# Fitting a minibinder to a HEPN domain-containing protein

An exposed strand edge beside a helix poses a mixed chemical problem: its backbone needs hydrogen-bond partners, while the surrounding side chains offer both oily and polar surfaces. Such a site, on a bacterial HEPN domain-containing protein, was the target of an 85-residue minibinder. All structures and binding outcomes here came from computation, and none was measured.

Target sequence: MPRIVSPSAAESFLFAAQGLFDGAEALEAPSSRQPLACAFLSAQALECTLKAFLSHSGMDQRQLKSIGHNLEKLWTQAASAGLVVSEHPPHWCSMLNSAHDKPYYYRYPMGLNGMVFPPLGSVISGLKNVLIQVNTVVRGEA

Starting binder: MSKSEKPLKRIARLIEILKELIEAYESGDEEKIEELKAELESFYKIADFGDGSIQFTGPPSLENLKHIYRSLKFLYEEIKEKVEQ

Predicted complex (target, then binder):
């Protein structure tokens, strides 16, 4: 029986990322599609996924907190730290970031009468790929 | 003409409308503002371009228009890359 130990910060972020991704994927499906909810959860899942990788790569909680919710900065720093993704954020990531990060439209939609959503299929496919890679890296292989 | 090119044409038209509307607001051209708002209404019921979507709940403020404009340019490029591949 494996010993029970406290999860690392990377494992904690990955646990959250997986749950948020599962929710976002369900809301992308044509029979239950909800663009706002899917985009909101996808942005949170991406943040947690990238923070899991950066934490695993040695970034401490103060450094992660200083980046905050900036998905583009998280993406470029993860790529620079060796995650096998494009050096520049894909357009769907930039679109999520525009509402996820300042001025935080997903959480504070004051005065917002229109919103653009990325292709949800592209979001889910791209996010799944990143999540699989980070899961492999963080869990290491036996 | 394939169906995948139709969304790009509609998004490009919307980007043009938003650009002109932002310019009209900034120049104070009230007649142009009303004209472009009326044209924008044809897009209010469009929730899905196949590979992306737009939702409007009412007439956007100038700052919201700029946000939408920037986001649409990203959406256009995302879809264009998929079509060209």
């Amino acid at each position: 029986m494996p010993r029970i130990v406290s999860p690392s910060a990377a494992e904690s972020f990955l646990f959250a990322a997986q749950g948020l991704f599962d929710g976002a994927e369900a809301l992308e499906a044509p029979s239950s599609r909800q663009p706002l909810a899917c985009a909101f959860l996808s942005a949170q899942a991406l943040e947690c996924t990238l923070k899991a990788f950066l934490s695993h790569s040695g970034m401490d909680q103060r450094q992660l907190k200083s980046i905050g919710h900036n998905l583009e900065k998280l993406w470029t720093q993860a790529a620079s730290a060796g995650l096998v993704v494009s050096e520049h954020p894909p357009h769907w990531c930039s679109m999520l970031n525009s509402a996820h990060d300042k001025p935080y439209y997903y959480r504070y939609p004051m005065g917002l009468n229109g919103m653009v959503f990325p292709p949800l299929g592209s979001v889910i496919s791209g996010l799944k790929n990143v999540l699989i890679q980070v899961n492999t890296v963080v869990r290491g292989e036996a | 003409m394939s169906k995948s090119e139709k969304p790009l044409k509609r998004i490009a038209r919307l980007i043009e409308i938003l650009k002109e509307l932002i310019e009209a607001y900034e120049s104070g051209d009230e007649e142009k503002i009303e004209e472009l708002k009326a044209e924008l209404e044809s897009f209010y019921k469009i929730a899905d371009f196949g590979d992306g979507s737009i939702q409007f709940t009412g007439p956007p403020s100038l700052e919201n228009l700029k946000h939408i404009y920037r986001s649409l340019k990203f959406l256009y490029e995302e879809i264009k890359e998929k079509v060209e591949q």

In the starting model, the binder's strand and following loop ran along target Asn113 to Phe117. Its third helix lay across that strand, the target helix carrying His91 to Ser98, and nearby loops. Every substitution below was in the binder; target residues are numbered 91 or higher, apart from Pro35.

## Design 1

Serine 71 to asparagine was tried with glutamate 78 to methionine, and predicted binding rose. Both sat on the third helix. Asn71 kept serine's contact with target Val116, reached Met95 and hydrogen-bonded to Ser98. Met78 gave up glutamate's hydrogen bond to target Ser122 but added Trp92 to its contacts with His91 and Pro119, while binder Glu77 slipped off His91. A flexible, nonpolar chain plausibly suited those rings, though either substitution could have supplied the gain. This became the running best.

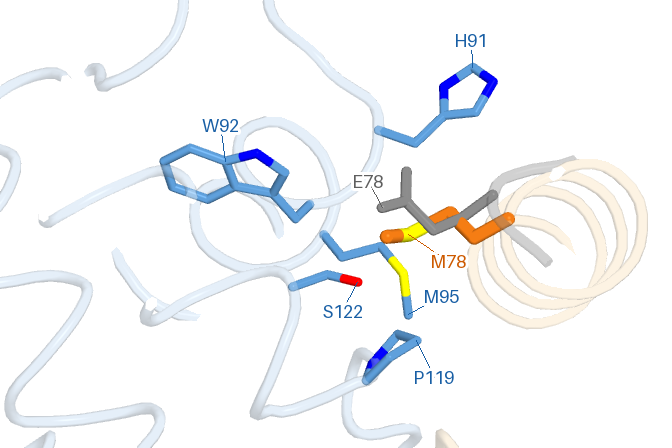
Glutamate 78 to methionine near target His91, Trp92, Pro119 and Ser122, with the old side chain gray, the new one orange and target residues blue. Each close-up shows one of several predicted models, with close polar atoms joined by dashes; the description keeps to bonds found in a majority of the models.

## Design 2

In this binder, proline 60 to threonine with glutamate 63 to histidine reduced modelled binding. Loop position 60 only grazed target Asn113 either way. On the helix, His63 rested against target Gly111, whereas glutamate had brushed Tyr105. Neighboring binder Asn64 lost its hydrogen bonds to the backbone of Asn113 and Gly114, a possible source of the decline. The pair was dropped.

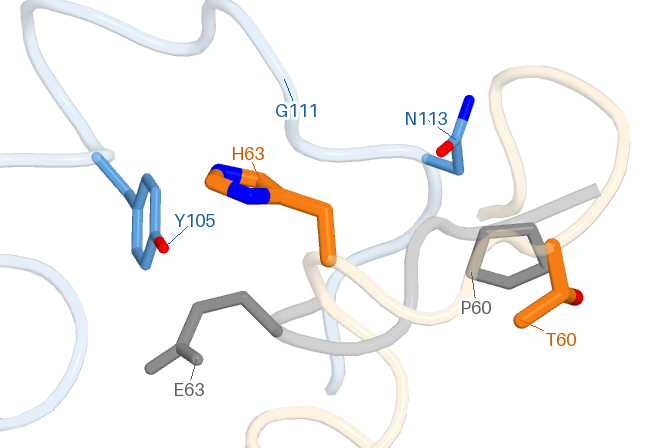
Glutamate 63 to histidine and proline 60 to threonine, with target Tyr105, Gly111 and Asn113.

## Design 3

Threonine 57 to glutamine, together with proline 59 to lysine, weakened predicted affinity. Both loop positions kept their backbone hydrogen bonds to target Asn113, and the loop even gained contacts there, including through Pro60 and Ser61. However, threonine's side-chain bond to the Asn113 backbone disappeared. That loss, or the loss of proline's rigidity, may have outweighed the additions. Neither substitution was kept.

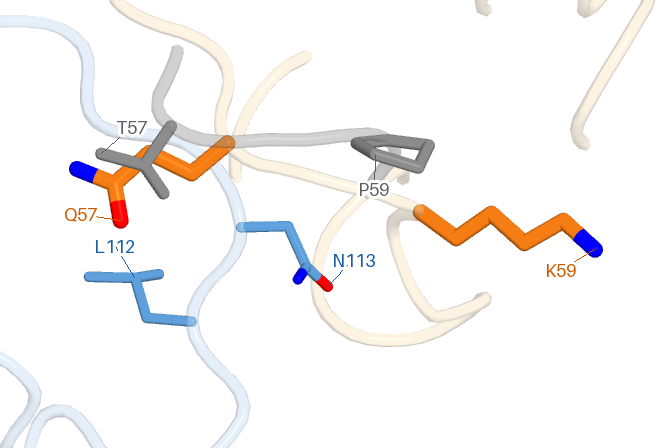
Threonine 57 to glutamine and proline 59 to lysine beside target Leu112 and Asn113.

## Design 4

For serine 53 to aspartate, asparagine 64 to glutamine, glutamate 77 to phenylalanine and glutamate 81 to leucine, the computed verdict was unfavorable. Asp53 preserved strand pairing with target Phe117 and leaned on that residue. Phe77 scarcely met His91, and Leu81 made no lasting contact. Gln64, longer by a methylene, still touched target Leu112 but bonded to the backbone of Gly111 instead of Asn113 and Gly114. Asparagine's reach may have fitted better, although this was not tested alone. The running best stood.

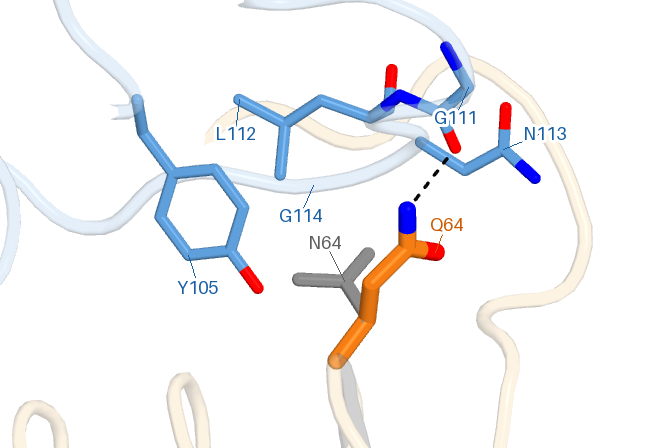
Asparagine 64 to glutamine among target Tyr105 and Gly111 to Gly114.

## Design 5

With aspartate 51 to glycine and isoleucine 54 to valine, binding held about steady, per the model. Loop residue Asp51 had rested on target Pro119, whereas glycine merely skimmed Pro118 to Leu120. On the strand, the smaller Val54 still met target Val116. The effects were either small or offsetting, and the pair was set aside.

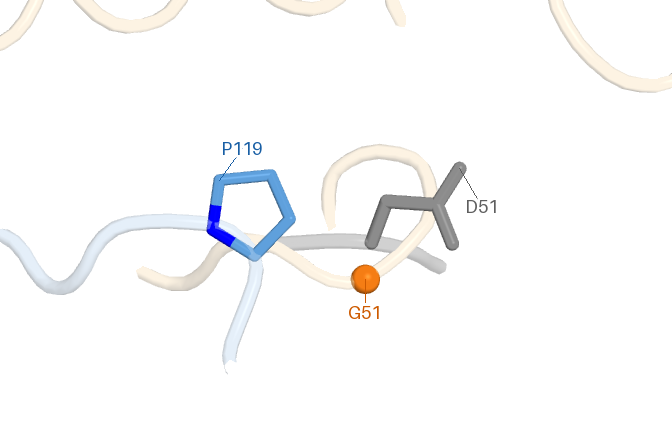
Aspartate 51 to glycine beside target Pro119.

## Design 6

Combining aspartate 51 to arginine, asparagine 64 to aspartate, leucine 72 to glutamine and phenylalanine 74 to alanine sharply reduced predicted binding. The binder could no longer be placed reliably, so only the former contacts offered clues. Asp51 had touched target Pro119, Leu72 had covered Val116, and Phe74 had spanned His91, Ser94 and Met95. Aspartate at 64 also lacked the amide that donated hydrogen bonds to the target backbone. Any of these changes could have contributed, and all were discarded.

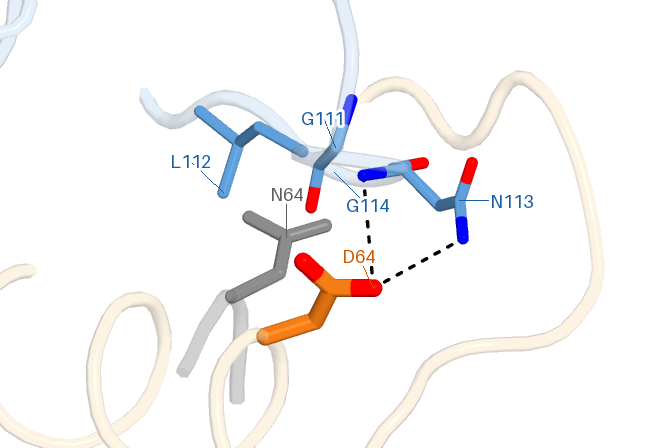
Asparagine 64 to aspartate, shown with target Gly111 to Gly114.

## Design 7

Glutamine 55 to isoleucine with phenylalanine 74 to leucine left expected affinity roughly as it was. Ile55 retained the strand's backbone bond to target Met115, an interaction needing no particular side chain. Leu74 covered His91, Ser94 and Met95 as phenylalanine had, suggesting that a ring was not essential, while binder Asn71 lost touch with Met95. The running best was unchanged.

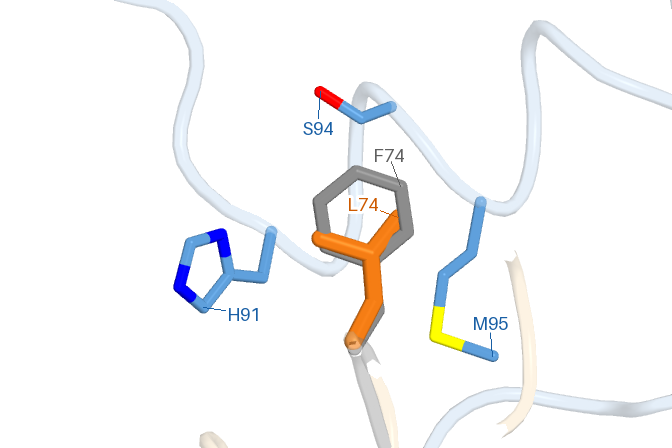
Phenylalanine 74 to leucine against target His91, Ser94 and Met95.

## Design 8

The modelled verdict on glycine 52 to methionine with methionine 78 to asparagine was strongly unfavorable. No dependable binding arrangement emerged. Gly52, just before the strand, had lain lightly against target Phe117 to Pro119, where a side chain might have crowded the site or strained the loop. Short, polar asparagine was probably also a poor replacement for methionine against His91, Trp92 and Pro119. Neither was carried forward.

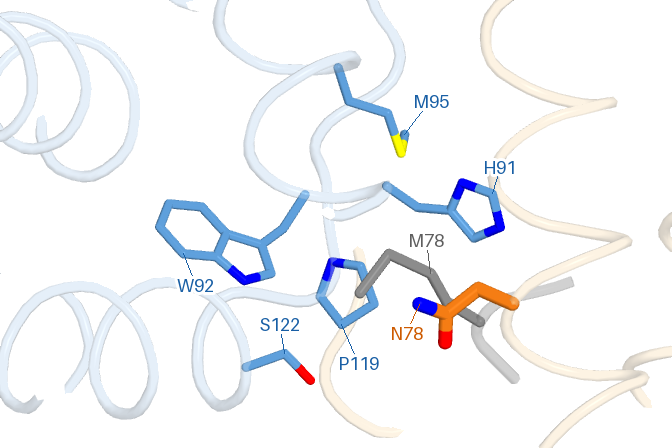
Methionine 78 to asparagine near target His91, Trp92, Met95, Pro119 and Ser122.

## Design 9

When histidine 67 to tyrosine was paired with methionine 78 to valine, predicted binding dropped. Tyr67, on the third helix, extended histidine's contacts with target Ser98 and Tyr105 to Leu112 and Met115, and hydrogen-bonded to the Val116 backbone. Val78 kept His91 and Pro119 but fell short of Trp92. That lost reach, or the cost of burying tyrosine's hydroxyl, could have explained the result. Both were left behind.

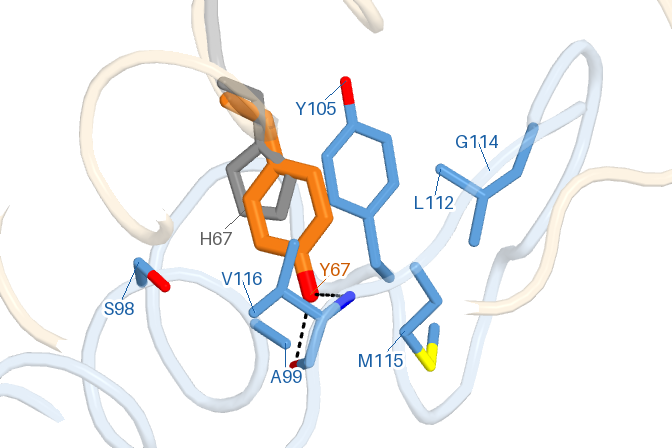
Histidine 67 to tyrosine among target Ser98, Tyr105, Leu112, Met115 and Val116.

## Design 10

Aspartate 51 to glycine with histidine 67 to phenylalanine boosted computed binding. Gly51 again gave up close contact with target Pro119. Phe67 kept Ser98 and Tyr105 and added Ala99, Leu112 and Met115, placing a nonpolar ring in a largely hydrophobic pocket. Elsewhere, binder Glu77 regained His91, while Asn71 left Met95 and Leu75 left Val116. Since Gly51 had appeared in the neutral design 5, phenylalanine seemed the likelier contributor, without being isolated. Both entered the running best.

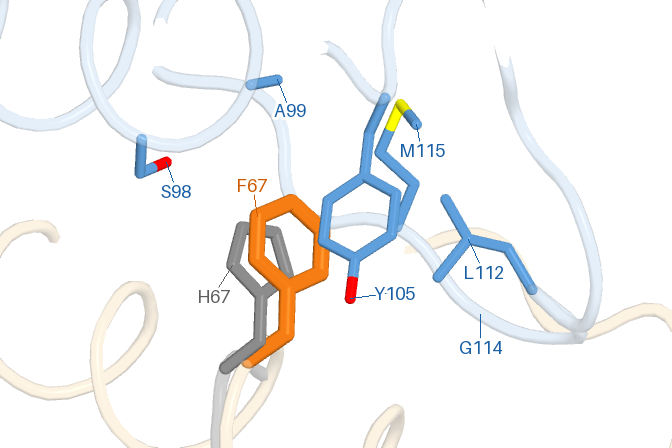
Histidine 67 to phenylalanine among target Ser98, Ala99, Tyr105, Leu112 and Met115.

## Design 11

Glutamate 20 to glutamine and phenylalanine 56 to isoleucine made little difference to predicted affinity. Position 20, on the first helix, had no persistent target contact in either form. Strand position 56 only brushed target Asn113 and Gly114 with either side chain, so there was apparently little to gain or lose. The pair was not adopted.

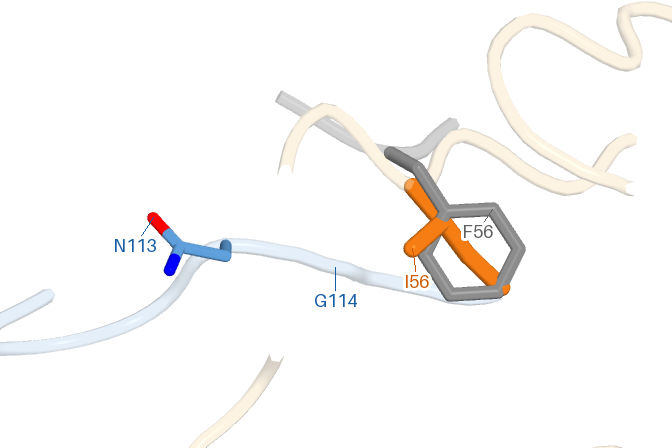
Phenylalanine 56 to isoleucine beside target Asn113 and Gly114.

## Design 12

For glutamine 55 to isoleucine, proline 60 to leucine, arginine 70 to lysine and phenylalanine 74 to histidine, the predicted verdict was strongly favorable. Ile55 preserved the backbone bond to target Met115 and contact with Phe117. Leu60 settled against Asn113, which proline had only grazed, while Lys70 stayed as marginal to Ser98 as arginine. His74 kept phenylalanine's footprint on His91, Ser94 and Met95 and added a hydrogen bond to His91; binder Asn71 also recovered Met95.

An imidazole can both cover a surface and hydrogen-bond, which plausibly suited this partly polar patch. His74 and Leu60 offered the clearest explanations, but their shares were unresolved. All four substitutions joined the running best.

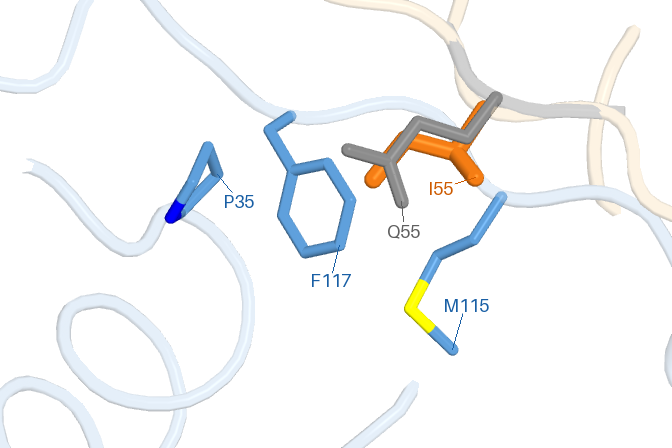
Glutamine 55 to isoleucine with target Pro35, Met115 and Phe117.

## Design 13

Isoleucine 68 to valine was tried with isoleucine 79 to valine, and modelled binding stayed about level. Both shortened side chains on the third helix. Val68 still met target Gly114 and Val116, while position 79 lost only a faint contact with Pro119. Binder Leu75 gained Val116 as Asn64 eased off Gly114, perhaps an even exchange. The isoleucines were retained.

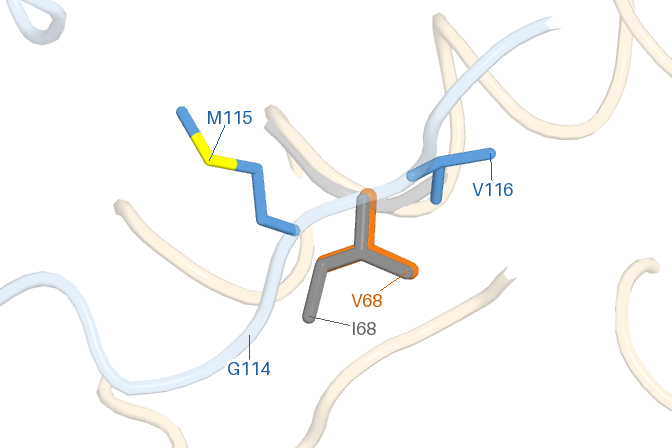
Isoleucine 68 to valine against target Gly114, Met115 and Val116.

## Design 14

Serine 53 to isoleucine with isoleucine 54 to valine reduced predicted binding. Ile53 kept its backbone bond to target Phe117 and added side-chain contact with Phe117 and Pro35, while Val54 stayed on Val116. Binder Leu75 gained Val116, but Phe67 lost Met115 and Asn64 no longer rested on Gly114. The altered strand may have shifted how the helix sat. The running best remained in place.

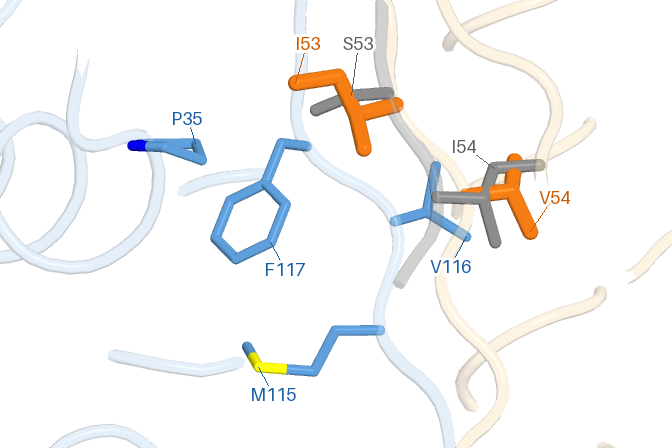
Serine 53 to isoleucine and isoleucine 54 to valine, with target Pro35 and Met115 to Phe117.

## Design 15

Isoleucine 54 to valine together with isoleucine 68 to valine weakened expected affinity. Both still touched target Val116, and Val68 kept Gly114. Binder Leu75 again gained Val116 as Asn64 eased off Gly114, so the contacts alone did not explain the difference from design 13. Each valine had been tolerated in another pairing; trimming both may have left too little bulk around Val116. Neither was kept.

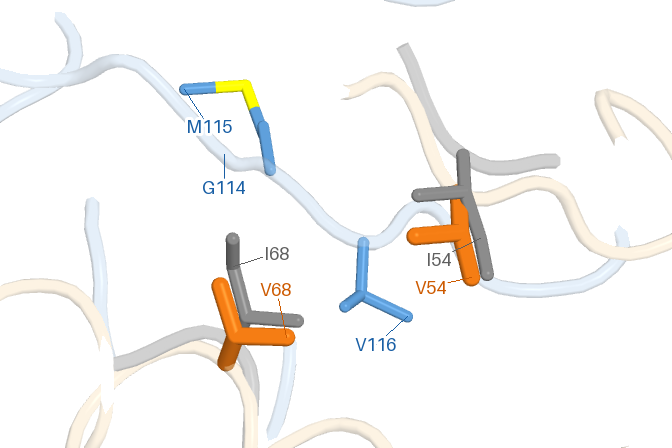
Isoleucine 68 to valine and isoleucine 54 to valine around target Gly114 to Val116.

## Design 16

With phenylalanine 56 to isoleucine, leucine 60 to proline, isoleucine 68 to leucine and histidine 74 to leucine, the computed verdict was unfavorable. Position 56 stayed peripheral, Pro60 drew back from target Asn113, and Leu68 kept Gly114 but traded Val116 for Met115. Leu74 covered the same patch as histidine without the hydrogen bond to His91. Binder Asn64, Phe67 and Asn71 also shed packing contacts, though Leu75 gained Val116. The decline was consistent with a role for Leu60 or His74 but isolated neither, and the set was dropped.

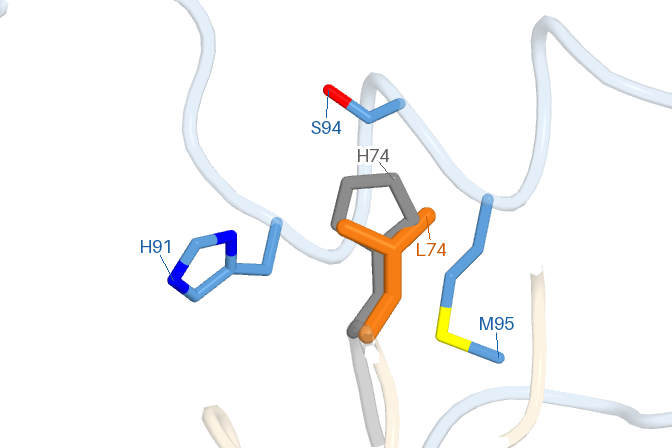
Histidine 74 to leucine against target His91, Ser94 and Met95.

## The final design and the target's preferences

Design 12 was the best overall, with a confidently modelled interface and far better predicted binding than the start. It carried Gly51, Ile55, Leu60, Phe67, Lys70, Asn71, His74 and Met78.

Final binder: MSKSEKPLKRIARLIEILKELIEAYESGDEEKIEELKAELESFYKIADFGGGSIIFTGPLSLENLKFIYKNLKHLYEMIKEKVEQ

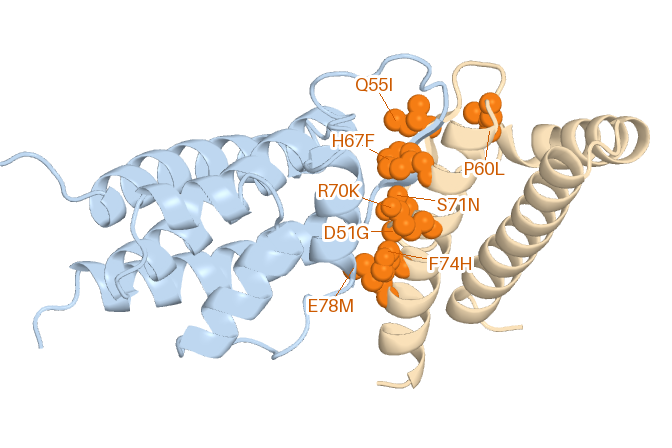
The final complex, with the target pale blue, the binder pale orange and side chains that differ from the start as orange spheres.

The predictions favored a binder whose backbone at 53, 55 and 57 paired with target Phe117, Met115 and Asn113. Short polar side chains, Thr57 and Asn64, supplied further bonds to the target backbone, with Leu60 against Asn113. Nonpolar bulk was favored at Ile54, Ile68 and Leu72 around Val116, and at Leu75 against Met95 and Pro119.

Along the third helix, the preferred chemistry followed the target surface: a nonpolar ring at 67 between Ala99, Tyr105, Leu112 and Met115, an amide at 71 for Ser98, a hydrogen-bonding ring at 74 for His91, and a long nonpolar chain at 78 reaching Trp92.

Because substitutions always came in groups, the warnings applied to combinations. The predictions disfavored designs that shortened 78, put bulk at 52, replaced Asn64 or the Thr57 and Pro59 pair, stripped nonpolar surface from 72 and 74, or trimmed 54 and 68 together. Added contacts were no guarantee of better predicted binding, particularly when existing backbone bonds or packing were lost.